The target is an AsnC family transcriptional regulator from Bacteroidota.

Here is its sequence: MLNALDSTDIRILQLLQENARLTNKEIGEKLHKTASPINDRIRKLQDQGYIKKYVAVLDRKKIGRGLMAFTHVQLRDHNRESLNHFESEIIKFPEVLECYHMSGQYDFILRVAVKDLDAYHEFLMNHIFETIPMGSVQSTFVMKEAKAETAFQIGELNGKSKK

And here is the starting minibinder: MNRNRLTEAERAKGREFFERNGIRGADDAARFYRAAKRARLSREQTLRLFAAFLWRFDPRAREYGLVQ

Every structure and every effect on binding described here comes from computation, not from experiment.

We begin with A26P, in a binder loop where Ala26 rests against the target's Gln138. Should this substitution be made, recognition of the target is predicted to continue essentially unaltered, so the starting design remains our best so far, the incumbent. Proline still meets Gln138, although the binder's neighbouring Asp27 loses a backbone hydrogen bond to the target's Ser136. That bond appears to be dispensable.

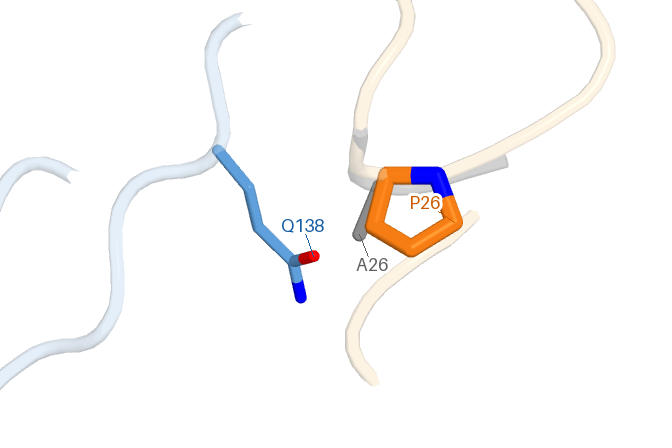
A26P beside the target's Gln138, with the old side chain in gray, the new one in orange and target residues in blue, as in all the close-ups. Here and below, any dashes link polar atoms that lie close in one sampled model; the text goes by what most predictions agree on, which may be fewer bonds.

Next is R43K, in the binder's third helix, where Arg43 lies against the target's Glu122 and forms a salt bridge with it. Predicted binding after the substitution remains comparable, and we keep arginine. Lysine leaves Glu122 for the target's Met125, which in turn loses touch with the binder's Tyr33. Either these changes offset one another or the salt bridge contributes little.

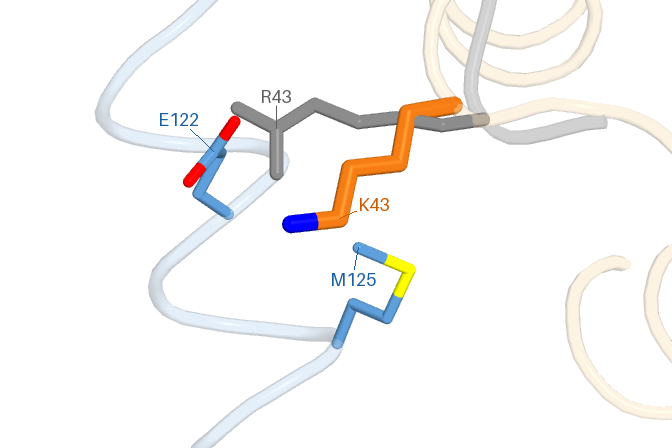
R43K with the target's Glu122 and Met125.

Further along that helix, F50K replaces a phenylalanine nestled among the target's Leu117, Tyr120, His121 and Leu124. The prediction reads: probably a far worse binder. Phe50 stays. The variant cannot be placed on the target with confidence, so we have no new contacts to inspect. A likely explanation is that this largely hydrophobic helix face loses its aromatic cover and is offered a charge that is costly to bury.

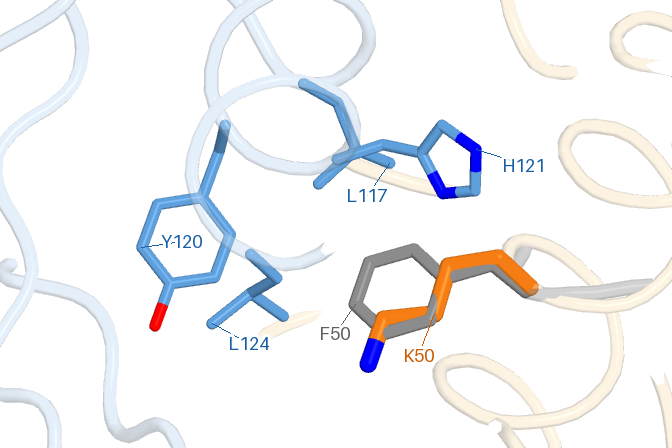
F50K laid onto the incumbent's pose, with the target's Leu117, Tyr120, His121 and Leu124.

In the binder's second helix, A29S adds a hydroxyl to an alanine that touches Val137, on a target strand. The computed call on binding is unchanged relative to the incumbent, so alanine remains. Serine makes a hydrogen bond to the backbone of Val137 in place of the nonpolar contact. Since a hydroxyl must give up water to make such a bond, the trade may be roughly even.

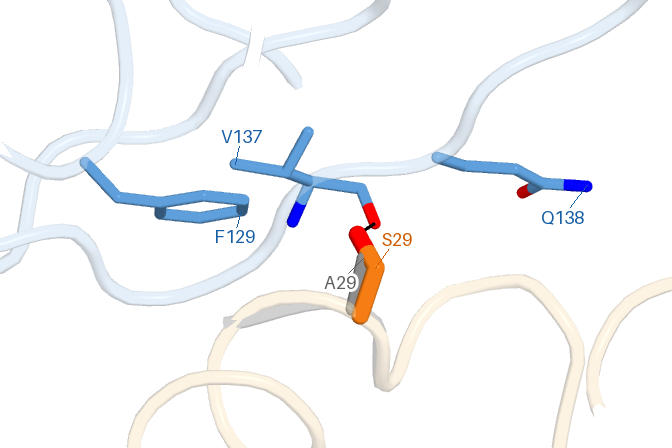
A29S near the target's Phe129, Val137 and Gln138.

Now consider D27H. The binder's loop residue Asp27 uses its backbone to hydrogen bond with the target's Ser136 and with the backbone of Val137, and it also leans on Gln138. With histidine here, recognition is expected to stay much the same, and the incumbent stands. Both hydrogen bonds survive, the Gln138 contact goes, and the binder's Arg3 settles against the target's Asp118. Aspartate's negative charge seems unnecessary as long as the backbone stays in place.

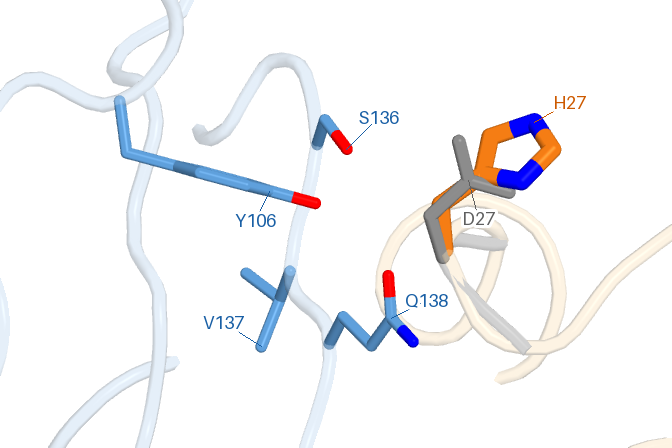
D27H with the target's Tyr106, Ser136, Val137 and Gln138.

The next trial, R34L, concerns an arginine in the binder's second helix that only grazes the target's Met134. Modelled binding remains comparable, and the substitution is not carried forward. Leucine finds no consistent partner on the target, so this position probably lies too far toward the edge for a hydrophobic side chain to help.

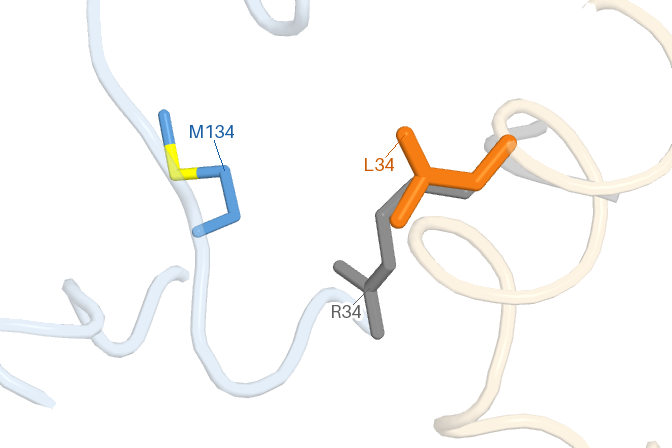
R34L beside the target's Met134.

Back in the binder's third helix, L47F changes a leucine that contacts the target's Asp118 and His121. The verdict from the model is probably a better binder, and this variant becomes the incumbent. Phenylalanine keeps both contacts and also reaches the target's Leu117. The broader ring plausibly buries hydrophobic surface that leucine leaves uncovered.

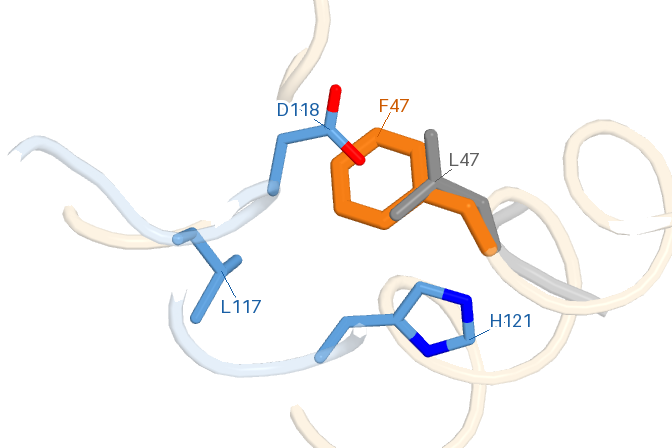
L47F with the target's Leu117, Asp118 and His121.

At the same position, F47A puts a methyl group in place of the ring that spans the target's Leu117, Asp118 and His121. The call is weaker predicted binding than the incumbent's, so Phe47 is retained. Alanine reaches only His121. Taken together, the variants suggest that this position rewards a side chain large enough to extend across the target helix to Leu117.

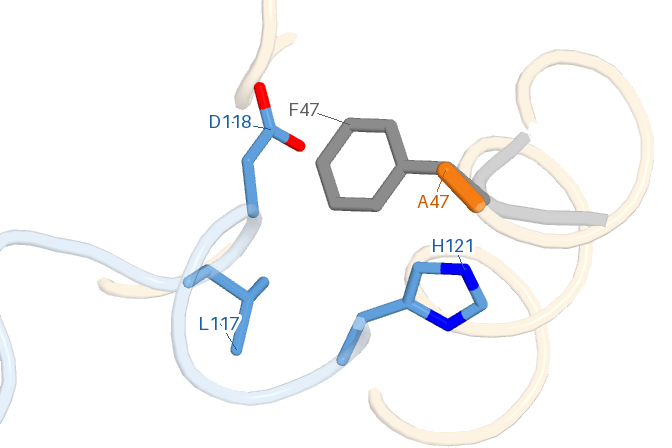
F47A with the target's Leu117, Asp118 and His121.

We turn to A30R, in the binder's second helix, where Ala30 sits against the target's Phe129. Should arginine go in, recognition is predicted to deteriorate sharply, and we keep alanine. Arginine touches more of the target, adding Met134 and Gly135 to Phe129, but the backbone hydrogen bond between the binder's Asp27 and the target's Val137 disappears. The long side chain may be levering the nearby loop off the target strand, at a cost the extra contacts cannot repay.

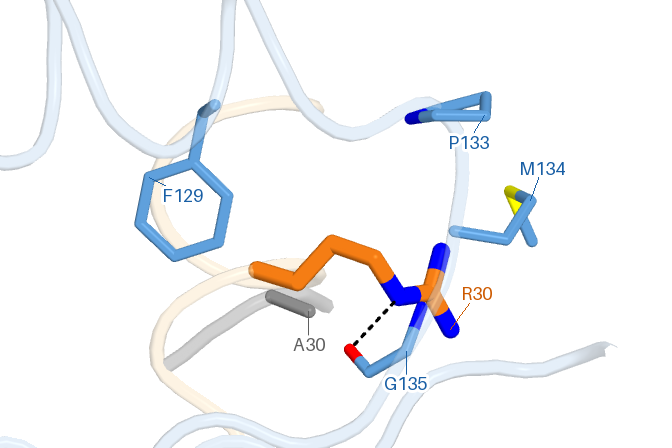
A30R among the target's Phe129, Pro133, Met134 and Gly135.

With D27N, we remove the charge from the binder residue whose backbone bonds to the target's Ser136 and Val137. Computed binding after this substitution remains comparable, leaving Asp27 in place. Asparagine preserves both bonds and makes a contact with the target's Gln138. As with histidine, another polar side chain seems able to support the same loop arrangement.

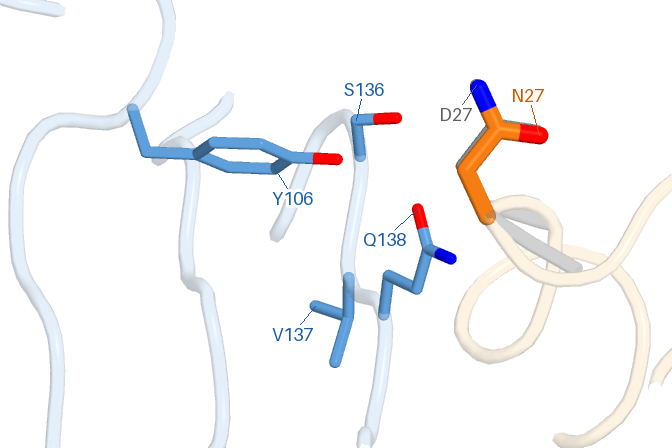
D27N with the target's Tyr106, Ser136, Val137 and Gln138.

A30K takes us back to the binder's alanine facing the target's Phe129. The assessment here is probably a much worse binder, and the substitution is set aside. No reliable bound arrangement emerges, so contacts cannot tell us why. By analogy with arginine, a long, charged side chain may simply not fit where the two proteins come so close.

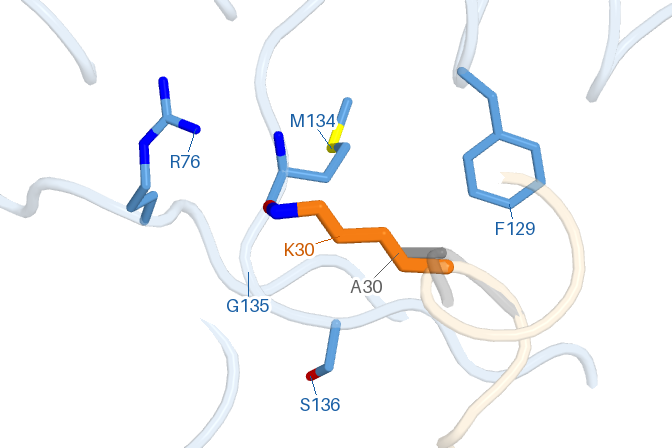
A30K with the target's Arg76, Phe129, Met134, Gly135 and Ser136.

A30L swaps that same alanine, still against the target's Phe129, for a larger side chain with no charge. Binding is computed to weaken relative to the incumbent, though less than with arginine or lysine, and Ala30 stays. Leucine touches Phe129 and Met134, while the target's Val137 loses both its backbone bond to the binder's Asp27 and its contact with Ala29. Bulk alone therefore seems harmful, with charge or extra length perhaps adding to the penalty.

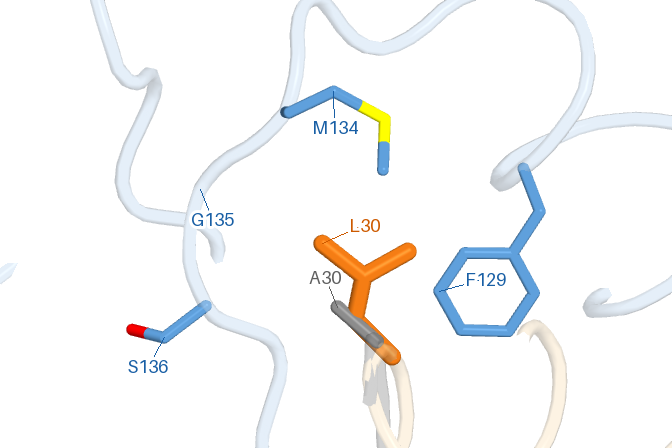
A30L with the target's Phe129, Met134, Gly135 and Ser136.

One helical turn along the binder comes Y33I. Tyr33 hydrogen bonds to the target's His121 and fits against that residue, Leu124, Met125 and Phe129. If isoleucine takes its place, recognition is expected to deteriorate greatly, so we hold on to tyrosine. Only the Met125 and Phe129 contacts remain. The shorter, branched side chain apparently cannot span the patch, although this trial cannot separate the lost packing from the lost hydrogen bond.

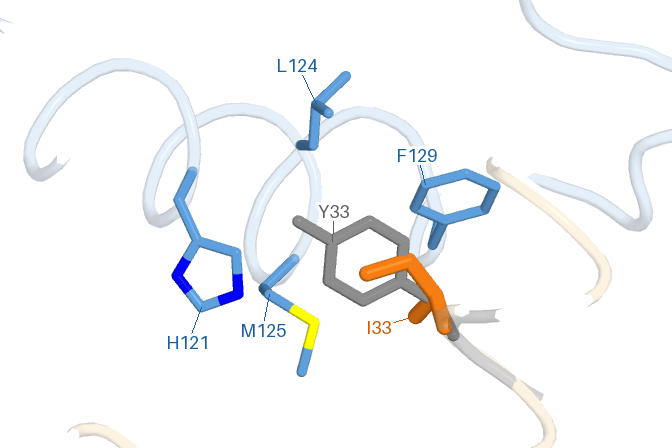
Y33I with the target's His121, Leu124, Met125 and Phe129.

In the binder's third helix, T46S trims a methyl group from a threonine that presses on the target's His121. Predicted binding after this substitution improves, and Ser46 joins Phe47 in the incumbent. Serine forms a hydrogen bond to His121, and the backbone of the binder's Phe47 gains one to the same histidine. Removing the methyl may give the histidine ring room to settle among polar partners.

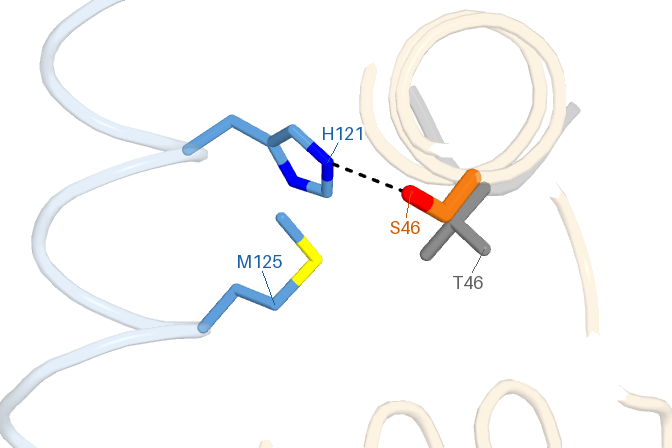
T46S with the target's His121 and Met125.

A26P now comes up on this updated binder, where Ala26 again touches the target's Gln138. The prediction is probably a neutral change, and alanine is kept. Proline maintains the contact, while the binder's Asp27 slips away from Gln138. The loop seems to accommodate proline's restricted backbone without gaining anything from it.

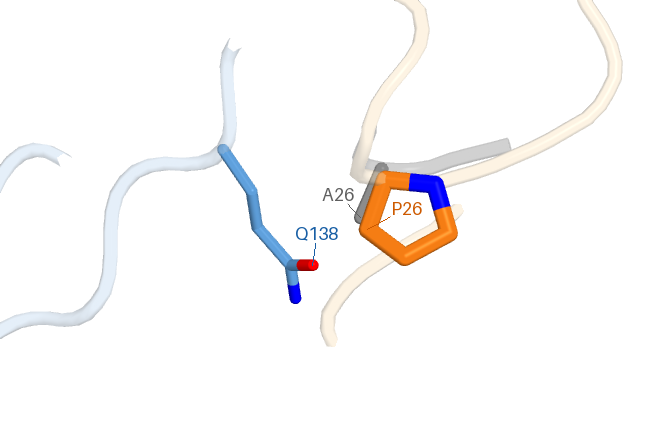
A26P next to the target's Gln138.

Next door, D27L puts a hydrophobic side chain on the binder residue that bonds through its backbone to the target's Ser136 and Val137 and touches Gln138. The computed call is binding greatly weakened relative to the incumbent, so Asp27 remains. Leucine keeps only the Gln138 contact. Both hydrogen bonds vanish, and the binder's Ala29 parts from the target's Phe129. Notice that backbone bonds can depend on the side chain: aspartate, histidine and asparagine, all polar, appear to support a local geometry that leucine does not.

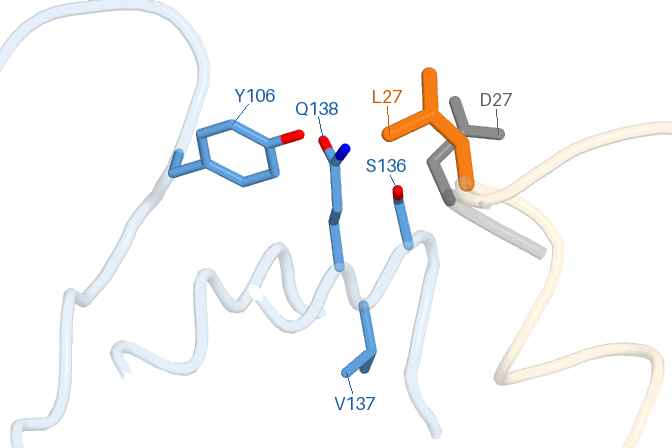
D27L with the target's Tyr106, Ser136, Val137 and Gln138.

Over in the binder's fourth helix, Y64W enlarges an aromatic residue lying against Met143, in a target loop. Should tryptophan be introduced, recognition is predicted to carry on about as before, and the incumbent keeps its tyrosine. Tryptophan meets the same methionine and nothing new, which suggests that the smaller ring already covers what is available.

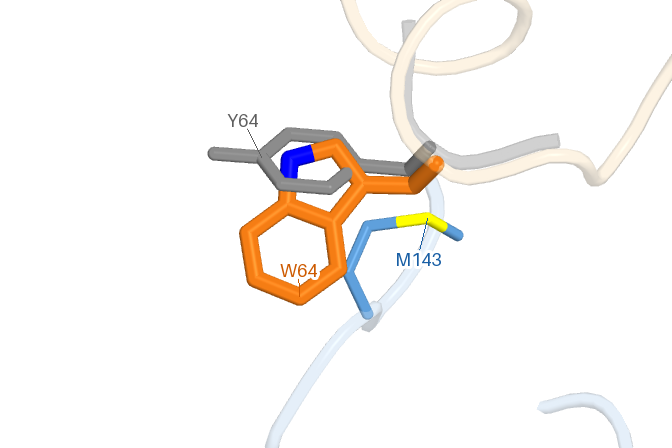
Y64W beside the target's Met143.

With A29L, we revisit an alanine in the binder's second helix that, in the incumbent, touches the target's Phe129 and Val137. Modelled binding improves, and Leu29 is carried forward. Leucine retains both contacts, adds the target's Gln138 as the binder's Asp27 lets go of it, and forms a backbone-to-backbone hydrogen bond with Val137. Where serine only trades one interaction for another, leucine probably fills space between the target's helix and strand while steadying the backbone pairing.

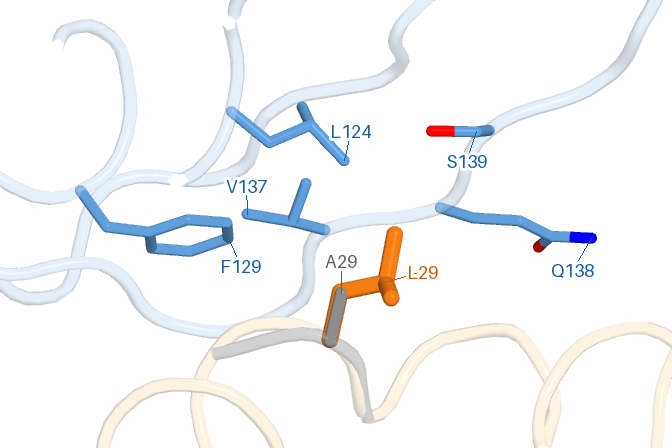
A29L among the target's Leu124, Phe129, Val137, Gln138 and Ser139.

F50L exchanges an aromatic ring for an aliphatic side chain where the binder meets the target's Leu117, Tyr120, His121 and Leu124. The model's reading is probably a worse binder, and Phe50 stays. Leucine holds only His121, and new hydrogen bonds from the binder's Arg43 to the target's Asp118 and His121 evidently do not make up the difference. The penalty is milder than with lysine, suggesting that hydrophobic character helps here but the ring's breadth is needed too.

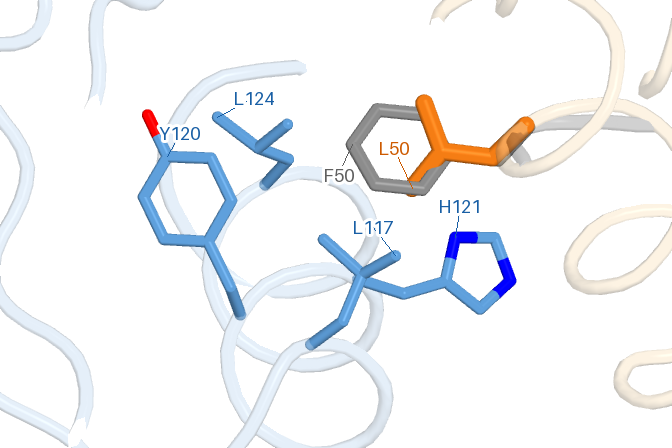
F50L with the target's Leu117, Tyr120, His121 and Leu124.

The best design overall therefore carries A29L, T46S and L47F. It is predicted to bind far better than the starting design, and its interface is modelled with confidence.

Here is its sequence: MNRNRLTEAERAKGREFFERNGIRGADDLARFYRAAKRARLSREQSFRLFAAFLWRFDPRAREYGLVQ

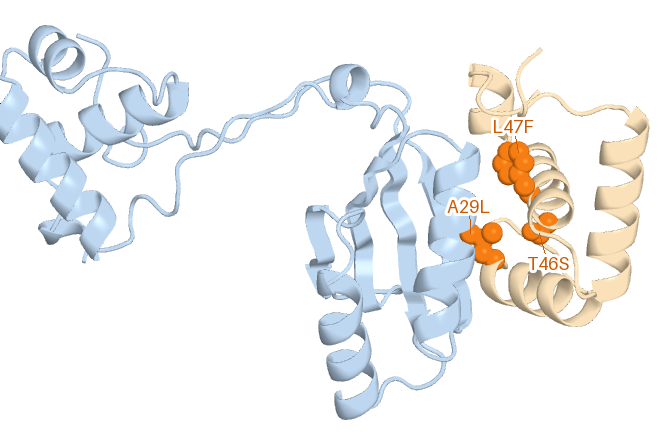
The whole final complex, with the target in pale blue, the binder in pale orange and the side chains from A29L, T46S and L47F as orange spheres.

So what does this target want from a binder? Across the target's helical surface from Leu117 to Phe129, the predictions favor broad aromatic side chains: the binder's Tyr33, Phe47 and Phe50. The target's His121 touches all three and also takes part in hydrogen bonds with Tyr33 and the small, polar Ser46. Along the target strand at Val137, they favor backbone pairing, supported by a polar residue at binder position 27, a hydrophobic leucine at 29 and a small alanine at 30.

Binder positions 26, 34, 43 and 64 tolerate the substitutions tried without benefiting. The binder's Leu54 and Leu66 cover the target's Leu117 and Phe141, and its Arg3 and Lys37 form salt bridges with the target's Asp118 and Glu130 respectively, but no trial tests their worth.

The predictions argue against shrinking the aromatics at binder positions 33, 47 and 50, putting a charge at 50, placing leucine at 27 or adding bulk at 30. They favor a larger side chain where it reaches more of the target's surface while leaving the two backbones free to pair.